Designing a minibinder against a SnoaL-like protein from Marinicella

This site on the SnoaL-like protein from Marinicella consists mostly of beta strands, where hydrophobic side chains lie among histidines and charges of both signs. A binder has to cover the greasy parts while leaving the polar groups either a partner or access to water. All structures and outcomes described here are computed predictions, plausible but untested by experiment.

Target sequence: MNNDPLKITELYFNLSNQANLNAIELLFHPEATYSSAHTGLYYGIDDIMAMMKKFFDQFSSIHWQINAMKATDQHITETEFTCLTTDHSGVVVERSGVERLVVVDALIRHVEVR

Starting binder, 69 residues: VNDFDFDFDGFDFDGDFDLDELLRLGKIAAAQGNEDARMRLLARVLEKFQNDPDFEKIVRAFHETAKLP

Predicted structure:
Amino acid sequence: MNNDPLKITELYFNLSNQANLNAIELLFHPEATYSSAHTGLYYGIDDIMAMMKKFFDQFSSIHWQINAMKATDQHITETEFTCLTTDHSGVVVERSGVERLVVVDALIRHVEVR
Amino acid sequence: VNDFDFDFDGFDFDGDFDLDELLRLGKIAAAQGNEDARMRLLARVLEKFQNDPDFEKIVRAFHETAKLP
């Protein structure tokens, strides 16, 4: 039971590091939601994927380092990450945060990024 | 304010809560900055209401509890 949310979360971060948005889209339920302190709140897979494309397009490179990942509930994972971005002007930014995924029936239903 | 005193530690998230109760609890968790509790409450909203014809409105209402009053 706990391994399903962790496996989906590991795959989600691996695909994010590959910038494979088409594969990421397959992980989401069509009515999923996404909330980030930095980008806002998005309803439904189409708006989430448009947001992700816009976000990833800002950078020449992006890397998500996983510092810790655990299941906190039968449906919820909590990931401590460090994200390194380089924009198209060569400006490098590093930030850390916590990302929570709500996973039901092997589909992501909500992402909360803080 | 006084909602900051509510203690989600040991709280039974699997209780039989209606929507109004889940929304009120969501607001309390948001006011505390308790993201773990807020996500646990969201999971219960999803489980209980996923087949409700108003599901989208219910999910939006839950997310609105995270906005400052």

The binder meets the target with its second and third helices. Each step makes one or two swaps in the parent, meaning the best design so far.

Step 1 makes Met39Val and Glu47Met in helix 2, and the outcome is a predicted gain in binding. Val39 keeps methionine's contacts with target Ile76, Arg100 and Glu112, but not Val102 or His110. Met47 gives up a hydrogen bond to target His75, still rests against it and also reaches Val104. Binder Ala43 now touches target Ile76 and Val102, suggesting that the helix sits closer. Neither swap can be credited alone, and both carry forward.

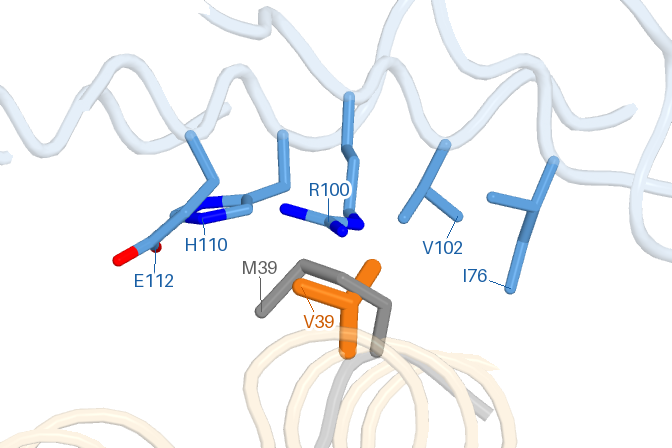
Met39Val beside target Ile76, Arg100 and Glu112, with the old side chain gray, the new one orange and target residues blue. Only one of the repeated predictions is pictured each time, with dashes for its possible hydrogen bonds; the description keeps to bonds found in a majority of the models.

In step 2, given Arg40Gln and Leu42Pro in helix 2, predicted binding drops sharply. The parent's Arg40 bonds to the backbone of target Thr72 and pairs with Asp73, while its Leu42 lies against target His110. The variant cannot be placed reliably on the target. Proline probably disrupts the helix, although the swaps are not tested separately. The parent stays.

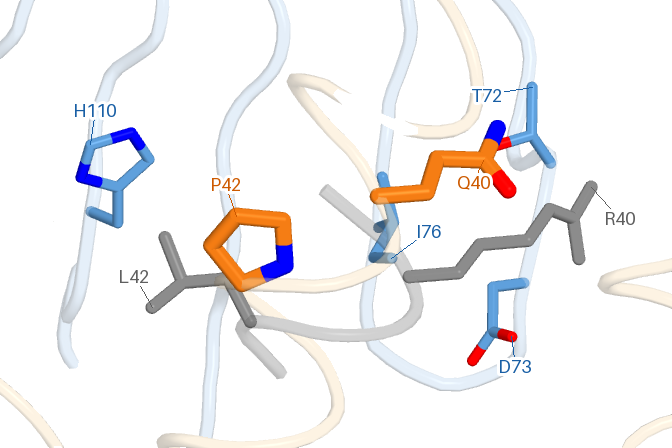
Arg40Gln and Leu42Pro with target Thr72, Asp73, Ile76 and His110.

Step 3, His63Lys in helix 3, yields a binder expected to grip far less firmly than the parent. His63 hydrogen-bonds to target Thr33 and nestles against Leu41 and Tyr43, whereas no convincing bound arrangement emerges with lysine. A flexible, charged chain seems a poor substitute for a compact ring here, and histidine stays.

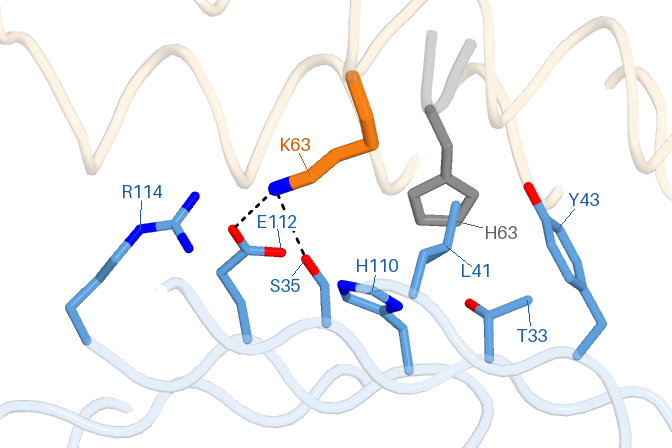
His63Lys with target Thr33, Leu41 and Tyr43.

Step 4 combines Arg44His and Leu46Asp in helix 2, and the result is a predicted loss of binding. His44 has no stable contact to replace arginine's salt bridge to target Asp73. Asp46 touches target Arg109, as leucine does, and adds a salt bridge to it. The new pair may not repay the lost one plus the cost of stripping water from a carboxylate. Neither swap is kept.

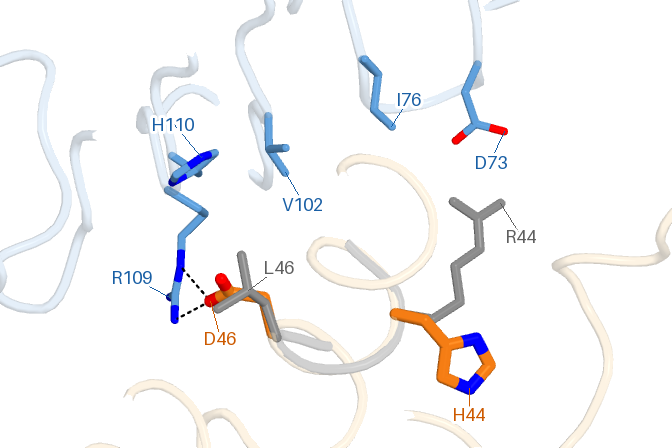
Arg44His and Leu46Asp with target Asp73 and Arg109.

With Glu35Gln in helix 2 at step 5, modelled binding rises. Glu35 forms salt bridges with target Arg100 and Arg114 but also sits near the target's negative Glu112. Gln35 simply leans on Arg114. Relief from repulsion, or easier burial of a neutral group, apparently outweighs the lost bridges. This design becomes the parent.

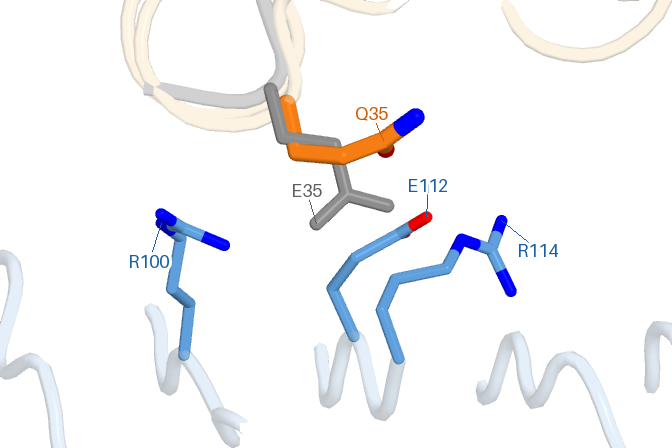
Glu35Gln with target Arg100, Glu112 and Arg114.

Step 6, Gln35Lys with Met47Glu, gives a binder predicted to hold much more weakly, and it is discarded. No dependable complex emerges. Lysine would put a positive charge near target Arg100 and Arg114, while glutamate would replace methionine's hydrophobic contact with target His75 and Val104. Either could contribute.

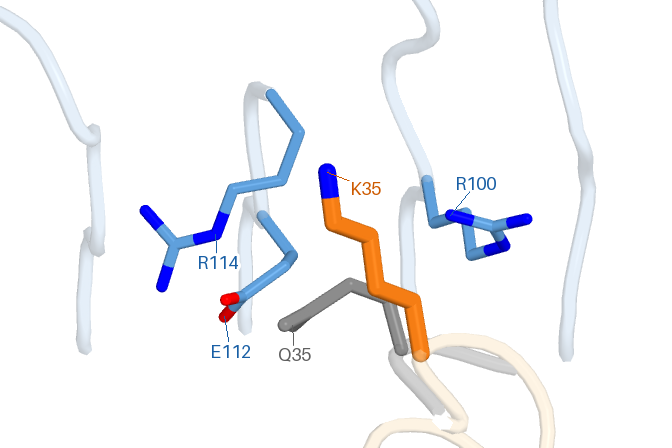
Gln35Lys with target Arg100, Glu112 and Arg114.

The outcome of Arg40Tyr in step 7 is no real change in predicted binding. Tyrosine loses the salt bridge to target Asp73, but keeps the bond to the backbone of target Thr72, adds another to that residue and lies across Thr72, Asp73 and Ile76. The trade appears even, and the parent keeps arginine.

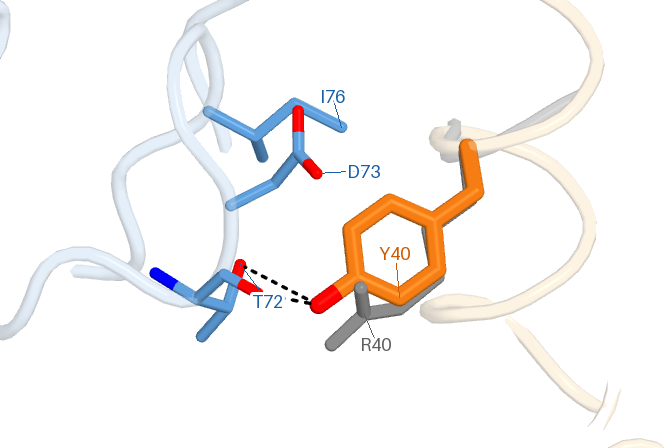
Arg40Tyr with target Thr72, Asp73 and Ile76.

In step 8, given Val39Phe, computed binding falls steeply. The ring adds target Val102 and His110 to valine's contacts, but neighboring binder Arg40 loses its hold on target Ile76 and the Thr72 backbone. The extra bulk probably props the helix away from the strands, so touching more residues need not mean a better fit. Valine stays.

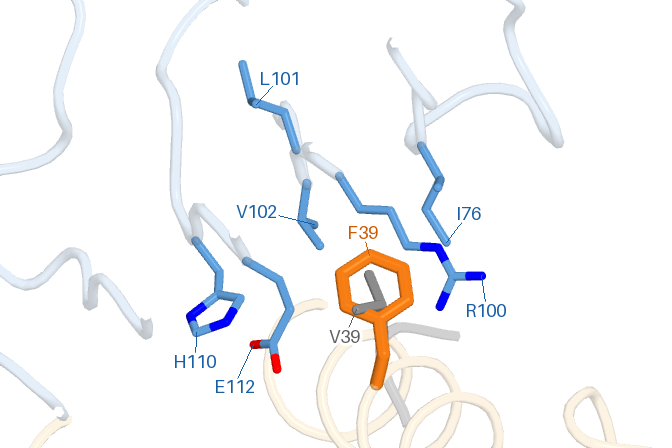
Val39Phe with target Ile76, Arg100, Val102, His110 and Glu112.

Step 9, Leu42Trp with Leu46His, yields a binder predicted to grip more firmly. Where Leu42 touches only target His110, Trp42 hydrogen-bonds to it and extends over Thr33 and Leu41. Where Leu46 touches only target Arg109, His46 also meets Ala32 and Thr33, and hydrogen-bonds to Thr33 and to both side chain and backbone of Arg109. Rings that combine packing with polar bonds seem to suit this patch, even though binder Arg44 loses its salt bridge to target Asp73. Both swaps enter the parent.

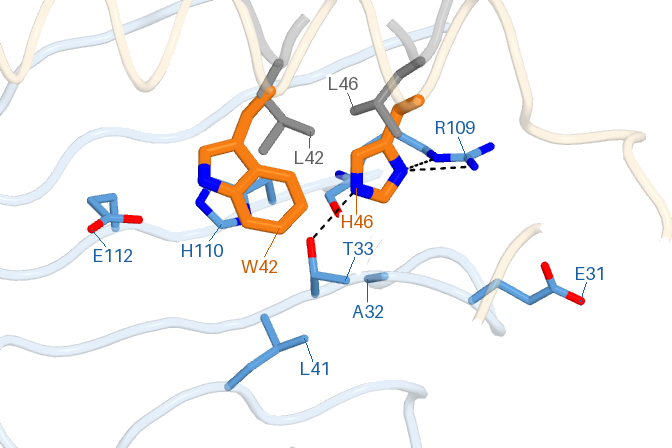
Leu42Trp and Leu46His with target Ala32, Thr33, Leu41, Arg109 and His110.

Step 10 makes Ala43Leu in helix 2, and the outcome is a large predicted loss. Alanine sits against target Val102, whereas leucine meets His75 and Ile76 instead. Binder Arg40 loses target Ile76, and binder Trp42 loses target Thr33 and Leu41. Leucine probably cannot fit without displacing its neighbors, and alanine remains.

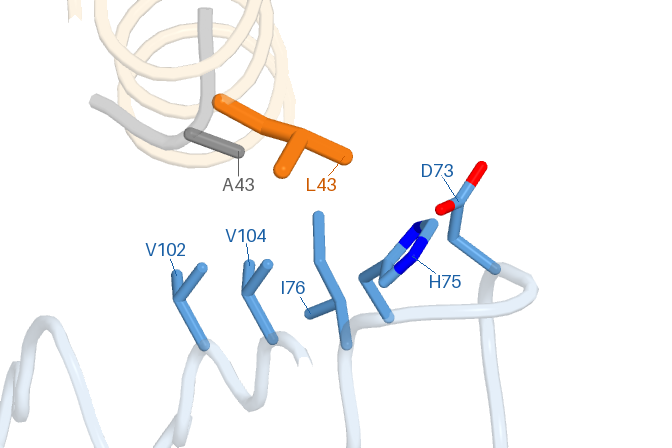
Ala43Leu with target His75, Ile76 and Val102.

With Arg40Lys in step 11, expected binding stays level. Lysine rests against target Asp73 and Ile76 without arginine's salt bridge or its bond to target Thr72. Together with the tyrosine result, this suggests that neither interaction is essential. The parent is unchanged.

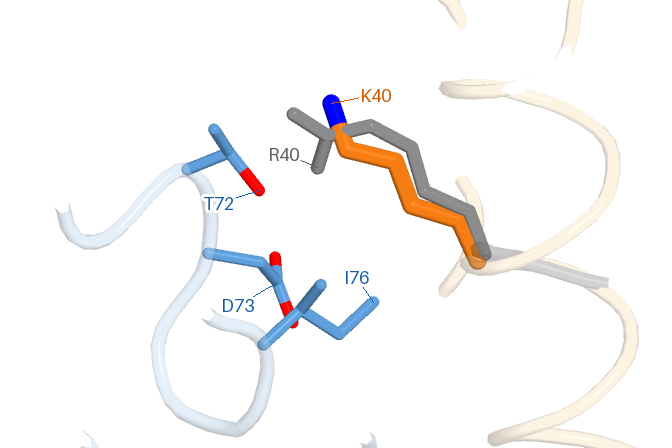
Arg40Lys with target Thr72, Asp73 and Ile76.

Step 12, Asp36Asn in helix 2, gives a binder predicted to hold about as firmly as the parent. The swap removes a negative charge near target Glu78, but asparagine only grazes target Thr72 and Arg100, and binder Arg40 loses its bond to the Thr72 backbone. These small effects may cancel, and aspartate stays.

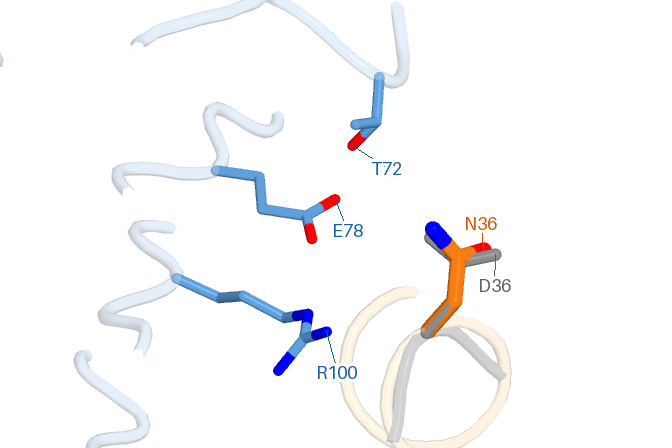
Asp36Asn with target Thr72, Glu78 and Arg100.

Step 13 pairs Asp36Leu with Phe55Tyr in helix 3, and the result is a heavy loss of modelled binding. Leu36 likewise removes the charge but hardly reaches the target. Tyr55 keeps target Glu31 and gains a hydrogen bond to Arg109, but leaves Tyr43. Binder Arg40 and Trp42 lose their hydrogen bonds to target Thr72 and His110, respectively. The interface seems to shift, though the responsible swap is unclear. Both are dropped.

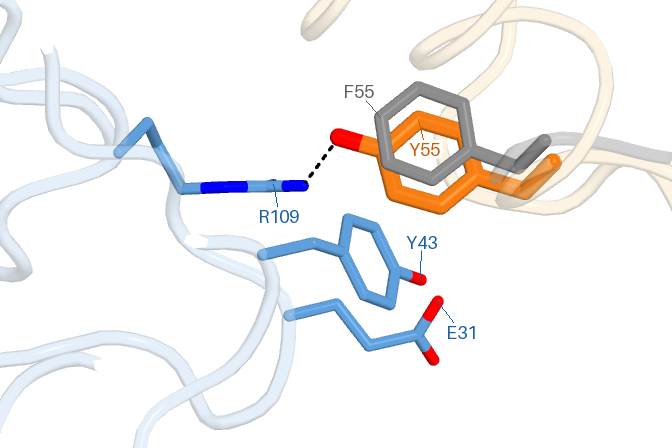
Phe55Tyr with target Glu31, Tyr43 and Arg109.

In step 14, given Val39Leu, predicted binding drops sharply. Leucine keeps target Ile76 and Arg100 and exchanges Glu112 for Val102. Binder Gln35 leaves target Arg114, while binder Trp42 loses target Leu41 and its bond to His110. As with phenylalanine, a larger side chain here seems to unseat others along the helix. Valine is retained.

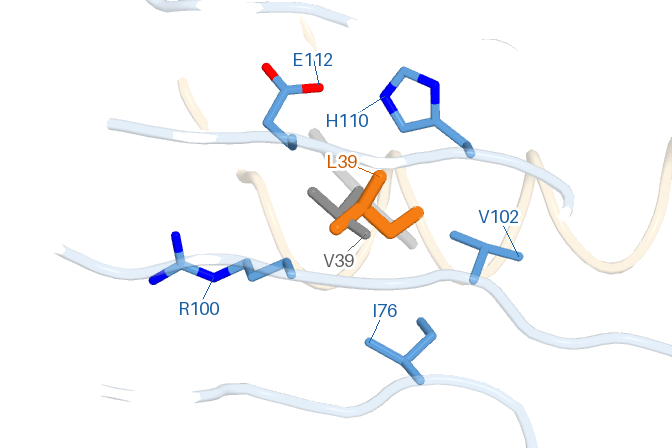
Val39Leu with target Ile76, Arg100, Val102 and Glu112.

Step 15, Gln35Ile, yields a binder with a far weaker predicted grip. Isoleucine touches target Arg100 as well as Arg114, but binder Trp42 again loses target Leu41 and the His110 bond, and binder Phe55 leaves target Tyr43. A branched hydrocarbon may fit poorly among these charges and tilt the binder. Glutamine stays.

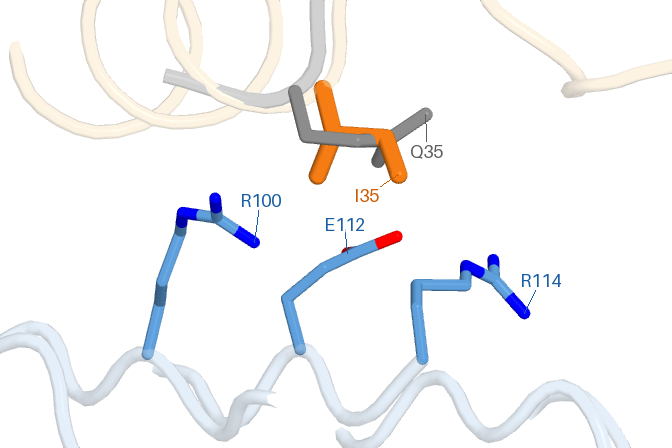
Gln35Ile with target Arg100, Glu112 and Arg114.

The outcome of His46Asn in step 16 is a large loss of computed binding. Asparagine still touches target Arg109 but loses Ala32, Thr33 and all of histidine's hydrogen bonds. Binder Val59 also leaves target Thr33. Polarity alone appears insufficient without the ring's reach and shape, and histidine remains.

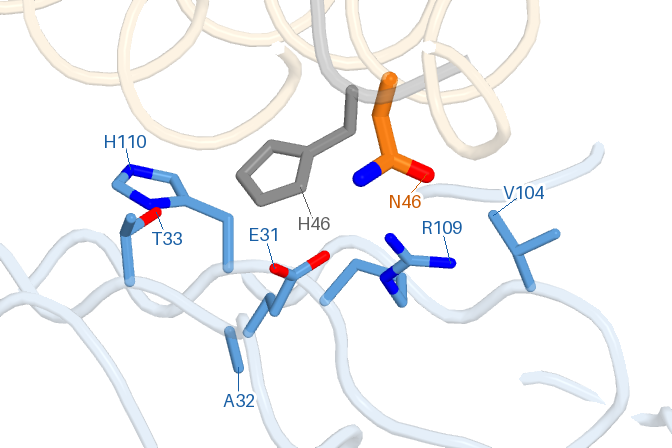
His46Asn with target Ala32, Thr33 and Arg109.

The best design overall comes from step 9 and carries Glu35Gln, Met39Val, Leu42Trp, Leu46His and Glu47Met. It is predicted to bind far better than the start, and its interface is modelled with confidence.

Final sequence: VNDFDFDFDGFDFDGDFDLDELLRLGKIAAAQGNQDARVRLWARVHMKFQNDPDFEKIVRAFHETAKLP

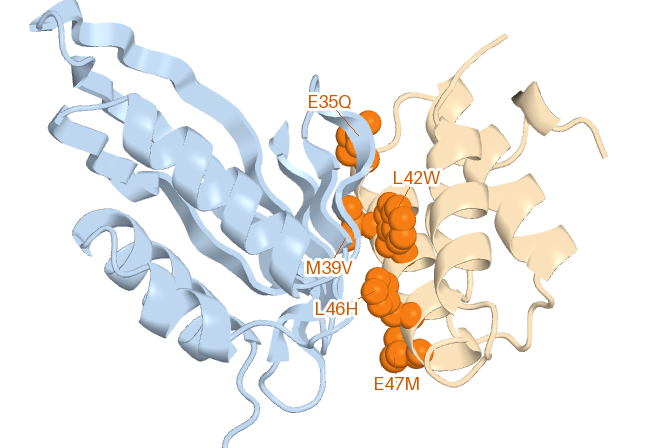
The whole final complex, with the target pale blue, the binder pale orange and side chains that differ from the start as orange spheres.

The predictions favor a binder whose helix 2 lies close to the strands, with small Val39 and Ala43 over target Ile76 and Val102. They favor hydrogen-bonding rings at binder positions 42 and 46, facing target Thr33, Arg109 and His110, with the clearest individual evidence for His46. Neutral, polar Gln35 suits the target's cluster of charges, and binder Met47 beside target His75 belongs to a favorable pair of swaps. On helix 3, binder Phe55, Val59 and His63 cover the region around target Leu41 and Tyr43. Binder position 40 accepts arginine, lysine or tyrosine, and position 36 accepts aspartate or asparagine. In the binder, the predictions argue against extra bulk at 39 or 43, isoleucine at 35, asparagine at 46, lysine at 63 and, probably, proline within helix 2.